Interviewer: What is the starting design, and how does it sit on its target?

The target is a bacterial hypoxanthine phosphoribosyltransferase: MPILRSEPLITELEIKVRLGQMVLDLARDLRGKELTVVGILRGSFMFTADLVRQLYINDIHPLIDFIFVTSYDGTESTGEMRLLKDMSLDVRGRYVLIVDDILDTGRTLQFAKDYISQRGAAQINTCVLLDKPSRRIADVQADFVGFTIDDVFVVGYGLDFNGRYRDLPYLGVLKEE

The starting minibinder is: LPDLAKLSPADRARRGRVLENIIELAPEVYEVVGGKIARGEKLTDSDKRAVATLAKYVAGFLQ

Modelled complex:
């Protein structure tokens, strides 16, 4: 049974302060756009929620939707990606910000970019809470990155292990016993 | 500080929102980090990074 380390990797406070900074940067690019935010479920739900609340404070009022992307074999590194649940909003001609929790292999983010592009978005930008470049397989980068992390197994703030730890208000590390 | 009269109305509004964001975040950093210092507790690396990030905000705003 993996053990949650007692010390957070990234505290709730640091997440809040960093999101404030990120939204100020986003606002420079996004103000005045016909903006739709598309979060990638399930892991991004906390990040997406807090991000759009900060966008509101900065007088940016997007349409908000979600997609659910998964792999056939349960891993990003070896399987093809597929859409389990589609968004309901039409993104044709809109500026779309794709929001995900973590960019590691990049397969999920690449799939989402391609999908949204096929749906006729005028422009696509990507925002991830975590970048784990050591795991990268696809040739993709995020436009906005919260934190770059080492190759550790992260849980909390929407990220889970077997459904557990998703509700932690901070980002923690699971290690093997 | 830049000469505010030389900024566009949109740029002045953006700068005001940066200040508002600083004002919102600073009390929380003080409550959490200041409280730890007052109690003699160790700051984590994450605590230190949060302070550093806010300090960069303030420094950038004041340039």
């Amino acid at each position: 049974m993996p053990i949650l380390r007692s010390e957070p990797l990234i505290t709730e406070l640091e997440i809040k302060v960093r999101l404030g900074q990120m939204v100020l940067d986003l606002a420079r690019d996004l103000r005045g756009k016909e903006l739709t935010v598309v979060g990638i479920l399930r892991g991004s739900f906390m990040f997406t929620a807090d991000l759009v609340r900060q966008l509101y404070i900065n007088d940016i009022h997007p349409l908000i939707d979600f997609i659910f992307v998964t792999s056939y074999d349960g891993t990003e590194s070896t399987g093809e990606m597929r859409l389990l649940k589609d968004m309901s909003l039409d993104v044709r001609g809109r500026y779309v910000l794709i929001v995900d929790d973590i960019l590691d292999t990049g397969r999920t983010l690449q799939f989402a970019k391609d999908y949204i592009s096929q749906r006729g978005a005028a422009q696509i930008n990507t925002c991830v809470l975590l970048d784990k470049p050591s795991r990268r397989i696809a040739d993709v980068q995020a436009d906005f990155v919260g934190f770059t992390i080492d190759d550790v197994f992260v849980v909390g703030y929407g990220l889970d292990f077997n459904g557990r730890y998703r509700d932690l208000p901070y980002l923690g590390v699971l290690k093997e016993e | 500080l830049p000469d505010l009269a030389k900024l566009s109305p949109a740029d002045r509004a953006r700068r005001g929102r940066v200040l508002e964001n600083i004002i919102e975040l600073a009390p929380e950093v003080y409550e959490v980090v200041g409280g730890k210092i007052a109690r003699g507790e160790k700051l984590t690396d994450s605590d230190k990074r949060a302070v550093a990030t806010l300090a960069k905000y303030v420094a950038g705003f004041l340039q």

Designer: It has no reliable placement on the target. All structures and binding changes here come from computation, not laboratory measurement.

Interviewer: Suppose the binder has serine in place of Glu28, in its first helix.

Designer: Without a settled pose, Glu28 has no known partner. Predicted affinity falls. The variant is also unplaced, so contacts offer no explanation.

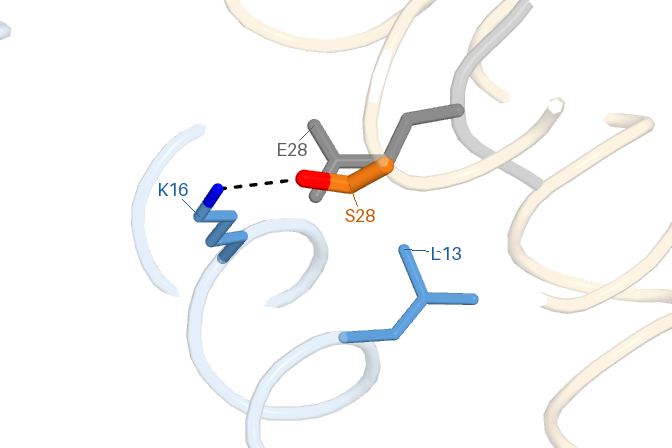
Serine in place of Glu28 near target Leu13 and Lys16, with the old side chain gray, the new one orange and target residues blue. Here and below, any dashes link polar atoms that lie close in one sampled model; only those that persist from model to model count as bonds in the text.

Interviewer: And leucine in place of Arg49, in the second helix?

Designer: Arg49 has no dependable contacts in this baseline either. The variant scores below it. Leucine gives up a positive charge, but with the placement still uncertain, I cannot tie that to the interface.

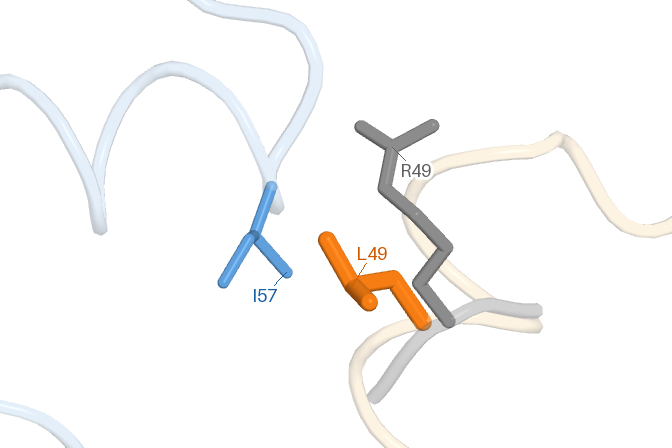
Leucine in place of Arg49, overlaid near target Ile57.

Interviewer: What about proline in place of Val18?

Designer: Val18 lies in the first helix, its partners unknown. The mutation is predicted to be deleterious. No clear pose emerges, though proline lacks a backbone NH and may disrupt the helix.

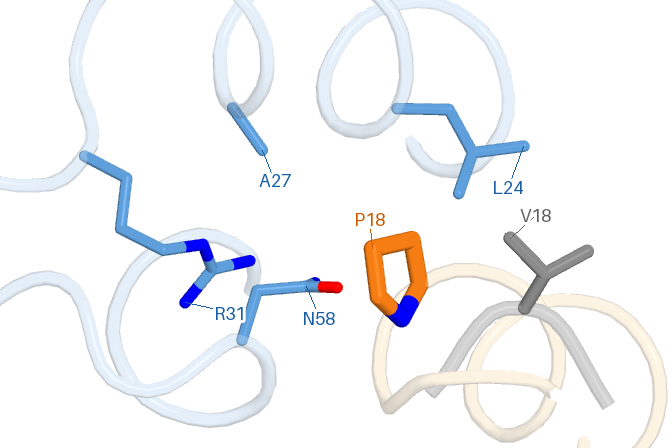
Proline in place of Val18, with target Leu24, Ala27, Arg31 and Asn58.

Interviewer: Asparagine in place of Ala50?

Designer: This second-helix alanine has no assignable contacts. I expect a weaker binder from the prediction. The pose stays unresolved, though asparagine generally suits helices less well than alanine.

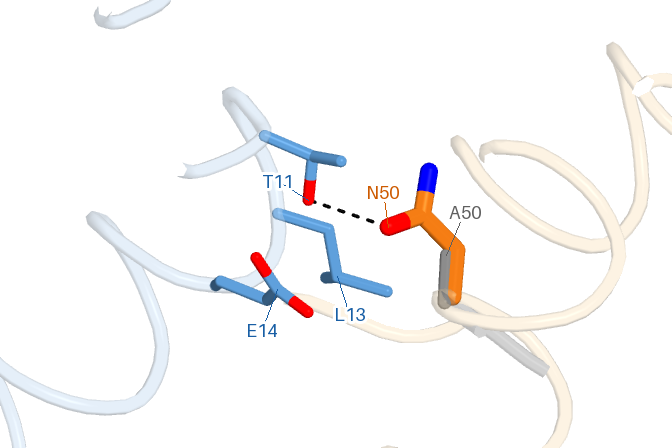
Asparagine in place of Ala50, overlaid near target Thr11, Leu13 and Glu14.

Interviewer: How about methionine in place of Leu1?

Designer: Leu1 is in the loop at the binder's tip, with no established partner. Predicted affinity rises sharply, and this becomes the baseline. The binder now takes a defined pose, yet Met1 makes no lasting contact with the target, so contacts at this position don't explain the gain.

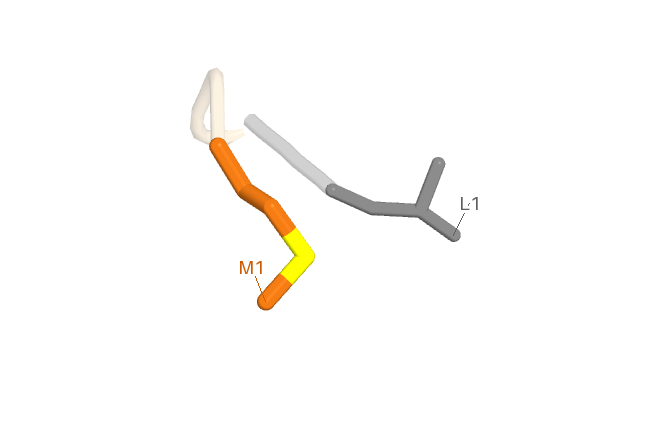
An overlay of methionine in place of Leu1, with no target residue close enough to draw.

Interviewer: From there, what does alanine in place of Val18 do?

Designer: Val18 only grazes the target's Leu24, Ile57 and Asn58. The variant scores far below the baseline and loses its defined pose. Valine's bulk may support the binder's own packing, which its light target contacts would not reveal.

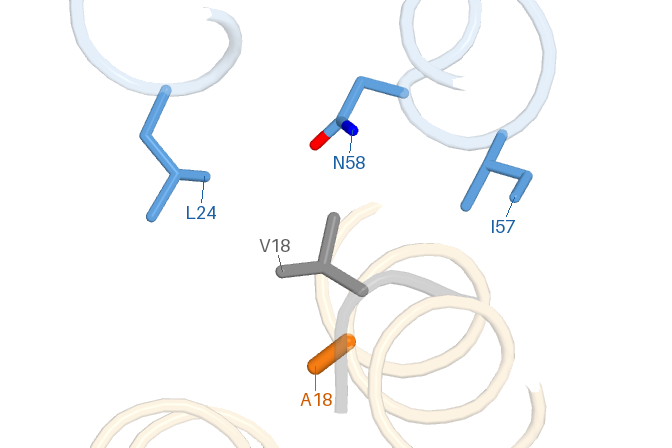
Alanine in place of Val18, with target Leu24, Ile57 and Asn58.

Interviewer: And lysine in place of Arg49?

Designer: Arg49 now lies against the target's Glu14, forms a salt bridge with it, and hydrogen-bonds to the backbone of target Leu9. Predicted affinity falls steeply, and the placement becomes uncertain. Lysine keeps the charge, so arginine's longer reach and branched hydrogen-bonding tip probably matter.

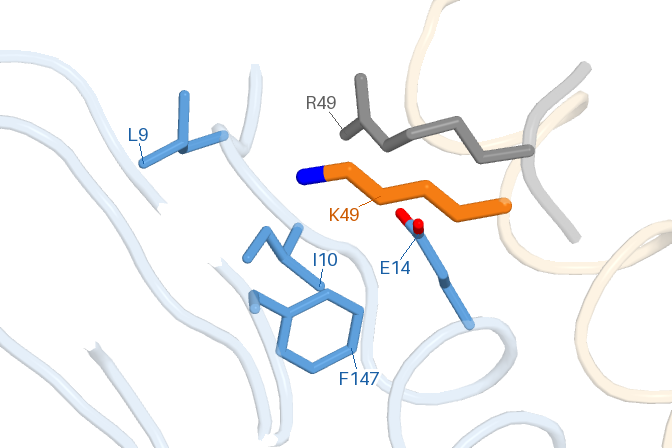
Lysine in place of Arg49, overlaid near target Leu9, Ile10, Glu14 and Phe147.

Interviewer: What happens with glutamine in place of Glu28?

Designer: Glu28 rests against the target's Leu13. The mutation is predicted to be beneficial and joins Met1 in the baseline. Gln28 keeps that contact, although binder Val32 loses its own with Leu13. A neutral side chain of similar length may sit more comfortably beside a hydrophobic leucine.

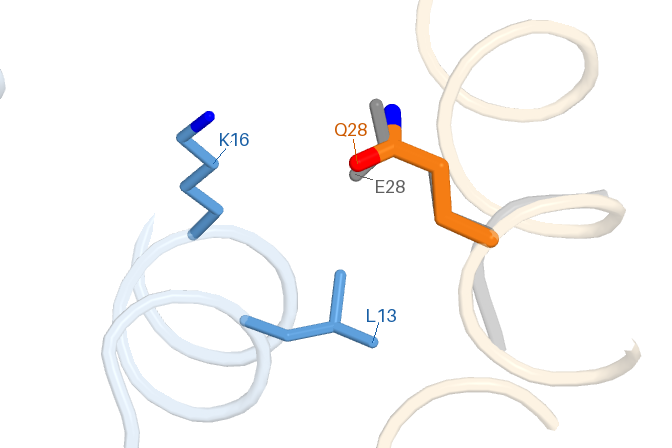
Glutamine in place of Glu28, with target Leu13 and Lys16.

Interviewer: Histidine in place of Phe61?

Designer: Phe61, in the second helix, brushes the target's Leu24. This variant is expected to be a weaker binder. Histidine touches Leu24 just as lightly, but binder Asn21 loses its hydrogen bond to target Gln54. The smaller, more polar ring may alter how the helices sit.

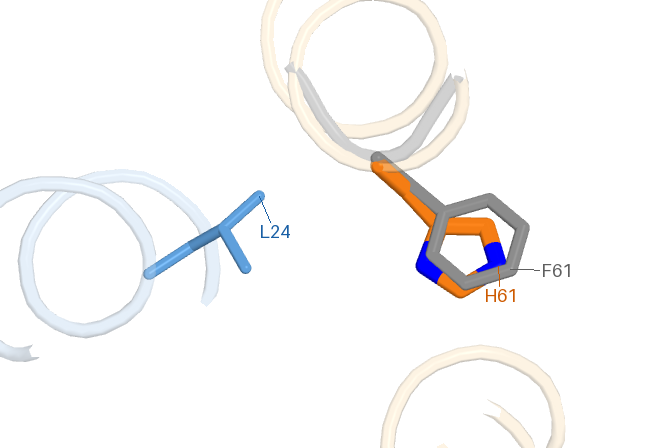
Histidine in place of Phe61, with target Leu24.

Interviewer: What about glutamate in place of Pro27?

Designer: Pro27 is in the first helix and has no regular contact with the target. Predicted affinity rises, so this mutation is carried forward too. Glu27 also stays off the target. Binder Val32 regains target Leu13, while binder Leu54 eases away from target Val17. Replacing proline may make the helix more regular, an indirect benefit.

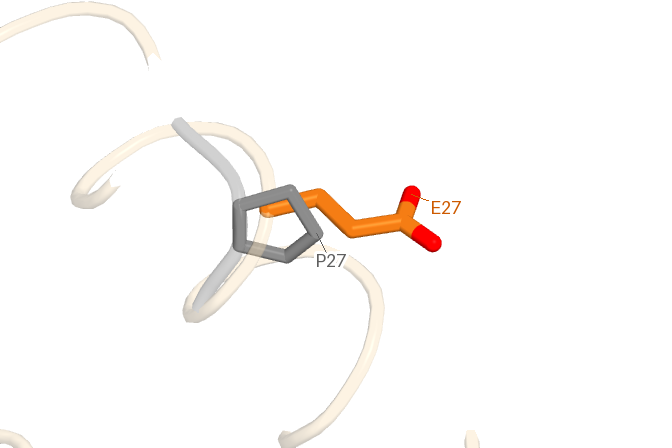
Glutamate in place of Pro27, with no target residue close enough to draw.

Interviewer: And asparagine in place of Ser46?

Designer: Ser46, early in the second helix, hydrogen-bonds to the target's Thr11, including its backbone, and to Glu14. The variant scores below the baseline. Asn46 still bonds to Glu14 and reaches the backbone of target Leu9, but merely rests against Thr11. Binder Ala50 loses target Glu14, while binder Leu54 moves onto target Val17. Serine's small hydroxyl seems to fit this polar spot better.

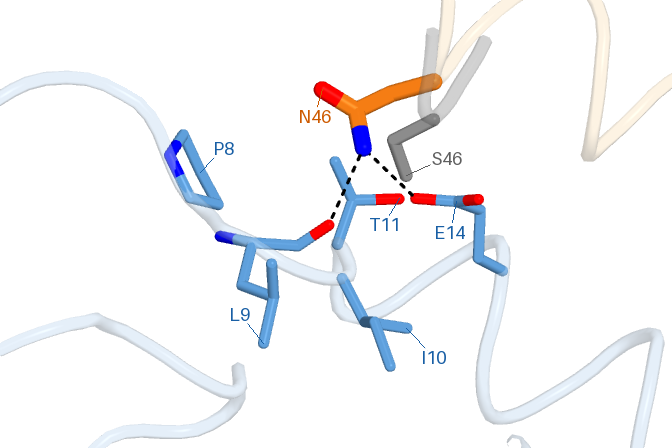
Asparagine in place of Ser46, with target Leu9, Thr11 and Glu14.

Interviewer: How does tyrosine in place of Arg49 fare?

Designer: The arginine holds the target's Glu14 and Leu9 backbone. The mutation is predicted to be strongly deleterious. Tyrosine lies against target Glu14 and Phe147 without the salt bridge or backbone bond. Binder Ser46 loses its bond to the target's Thr11 backbone, and binder Ala50 leaves Glu14. Added packing, including binder Val18 on target Ile57, apparently cannot replace that polar network.

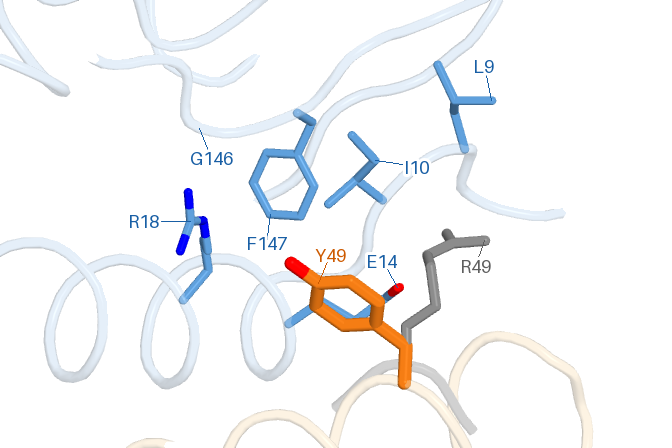
Tyrosine in place of Arg49, with target Leu9, Glu14, Arg18 and Phe147.

Interviewer: Lysine in place of Tyr30?

Designer: Tyr30, in the first helix, makes no persistent target contact. The change is predicted to be neutral, and the baseline stays. Lysine remains off the target too. Binder Gln28 trades target Leu13 for a hydrogen bond to Lys16, while binder Ser46 and Ala50 settle against target Thr11 and Leu13, respectively. Those shifts may roughly cancel.

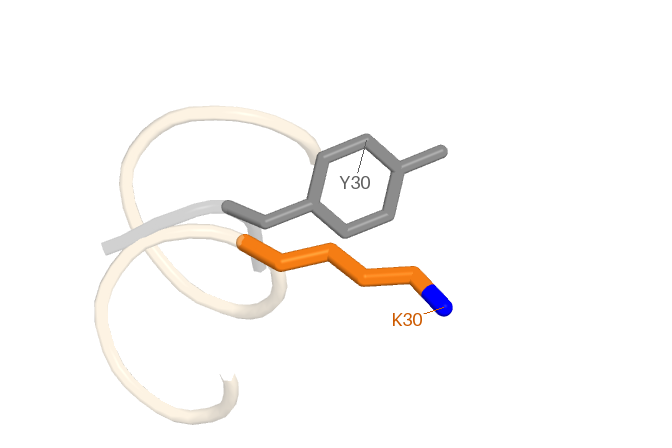
Lysine in place of Tyr30, with no target residue close enough to draw.

Interviewer: And phenylalanine in place of Arg49?

Designer: Again, the starting point is arginine bonded to the target's Glu14 and Leu9 backbone. Predicted affinity falls. The ring meets target Glu14, Arg18 and Phe147 but cannot make arginine's bonds. Binder Ser46 loses its hydrogen bonds to target Thr11, and binder Ala50 loses Glu14. The disrupted polar network is the likely cost, though contacts don't explain why tyrosine fares worse.

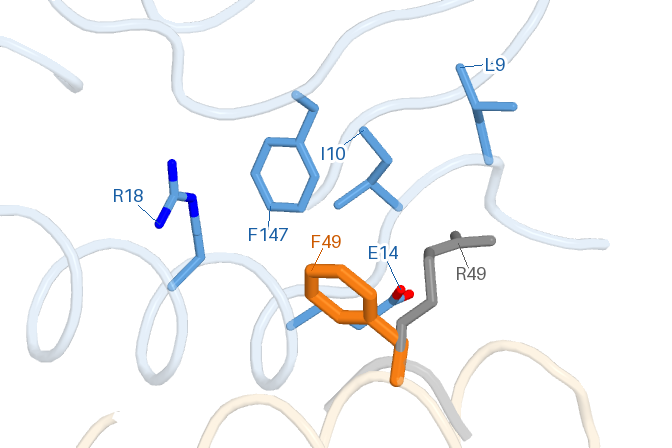
Phenylalanine in place of Arg49, with target Leu9, Glu14, Arg18 and Phe147.

Interviewer: What about aspartate in place of Arg14?

Designer: This first-helix arginine lies against the target's Arg31, Asn58 and Asp59, close to Arg31's like charge. The variant is expected to be a much weaker binder. Aspartate retains only Asp59, putting negative charges together. That repulsion and the shorter reach probably outweigh any relief near Arg31.

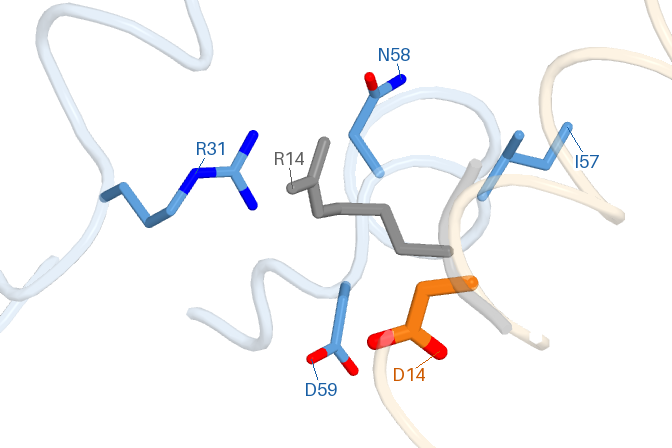
Aspartate in place of Arg14, with target Arg31, Asn58 and Asp59.

Interviewer: Leucine in place of Val29?

Designer: Val29, in the first helix, sits against the target's Leu13. The variant scores about level with the baseline and is not kept. Leucine preserves the contact, and binder Leu54 closes on target Val17. Either hydrophobic side chain seems adequate here.

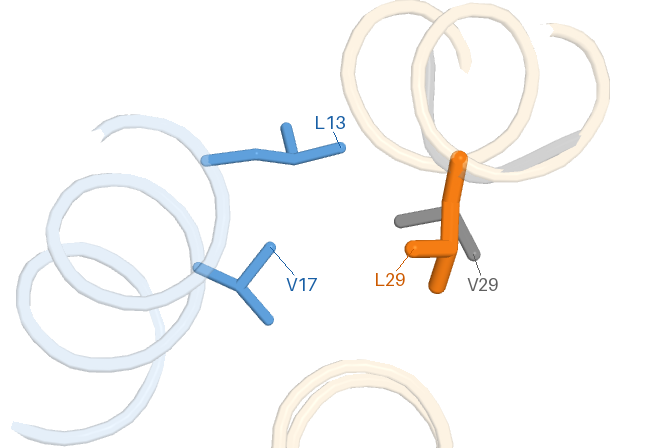
Leucine in place of Val29, with target Leu13 and Val17.

Interviewer: And alanine in place of Leu54?

Designer: Leu54, in the second helix, only skims the target's Val17. Predicted affinity falls a long way. Alanine skims it too, and binder Val18 gains contact with target Asn58. These contacts don't explain the drop, but leucine may help hold the binder's helices together.

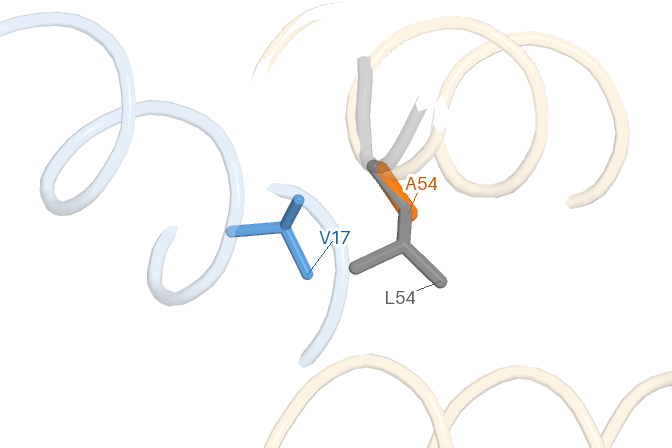
Alanine in place of Leu54, with target Val17.

Interviewer: What if it is glutamine in place of Leu54?

Designer: Leucine again starts with that light touch on target Val17. This scores far below the baseline. Glutamine packs more fully against Val17, and binder Val18 gains target Ile57 and Asn58, while binder Val32 loses target Leu13. Together with alanine, this suggests the position needs both bulk and hydrophobicity.

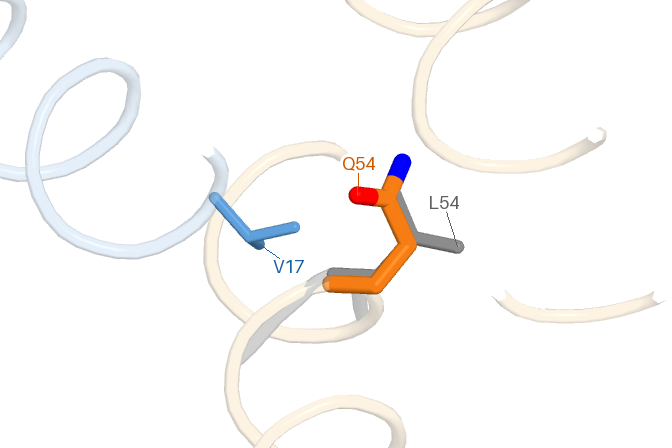
Glutamine in place of Leu54, with target Val17.

Interviewer: How about valine in place of Arg17?

Designer: Arg17, in the first helix, rests on the target's Ile57, hydrogen-bonds to its backbone, and forms a salt bridge with target Asp59. The mutation is predicted to be deleterious. Valine keeps only the packing, and binder Val18 moves against target Ile57 and Asn58. The lost polar bonds are the probable cause.

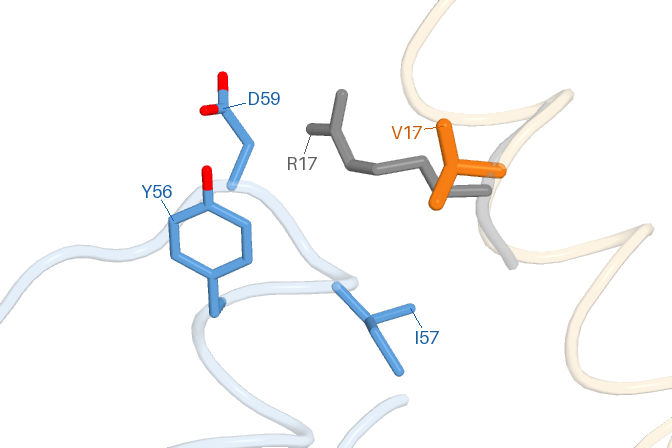
Valine in place of Arg17, with target Tyr56, Ile57 and Asp59.

Interviewer: Which design comes out best overall?

Designer: The one carrying Met1, Glu27 and Gln28. It scores far above the start and has a confidently modelled interface.

Its sequence is: MPDLAKLSPADRARRGRVLENIIELAEQVYEVVGGKIARGEKLTDSDKRAVATLAKYVAGFLQ

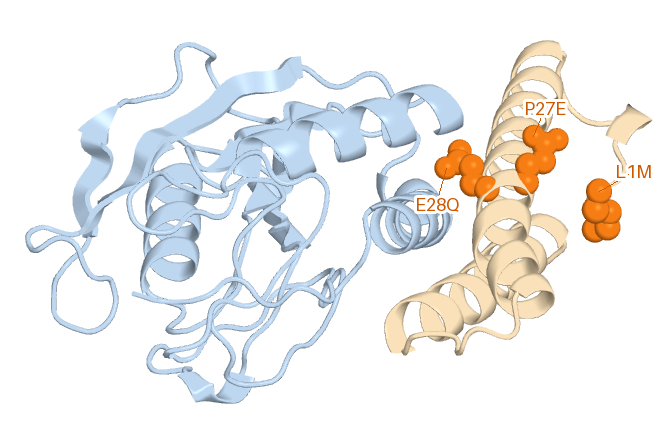
The final complex, with the target pale blue, the binder pale orange and the changed side chains as orange spheres.

Interviewer: So what does this target want from a binder?

Designer: The predictions favor polar anchors on either side of a hydrophobic patch. On one side, binder Arg49 and a small Ser46 engage target Glu14, Thr11 and the Leu9 backbone. On the other, binder Arg17 and Arg14 reach the target's loop around Asp59, with binder Asn21 bonding to target Gln54.

Between them, binder Leu25, Gln28, Val29 and Val32 cover target Leu13, Lys16 and Val17. Binder Thr53, Lys56 and Tyr57 continue along that target helix around Gln21, though these three, like Leu25, Val32 and Asn21, are not varied here. Binder position 28 favors glutamine, while 29 accepts valine or leucine.

The predictions also favor keeping hydrophobic Val18, Leu54 and Phe61 in the binder despite their light target contact, and keeping Met1, whose benefit is unexplained. They disfavor proline at binder positions 18 and 27, a negative charge facing target Asp59, and trading the anchoring arginines' bonds for packing. Even lysine is a poor predicted substitute for Arg49.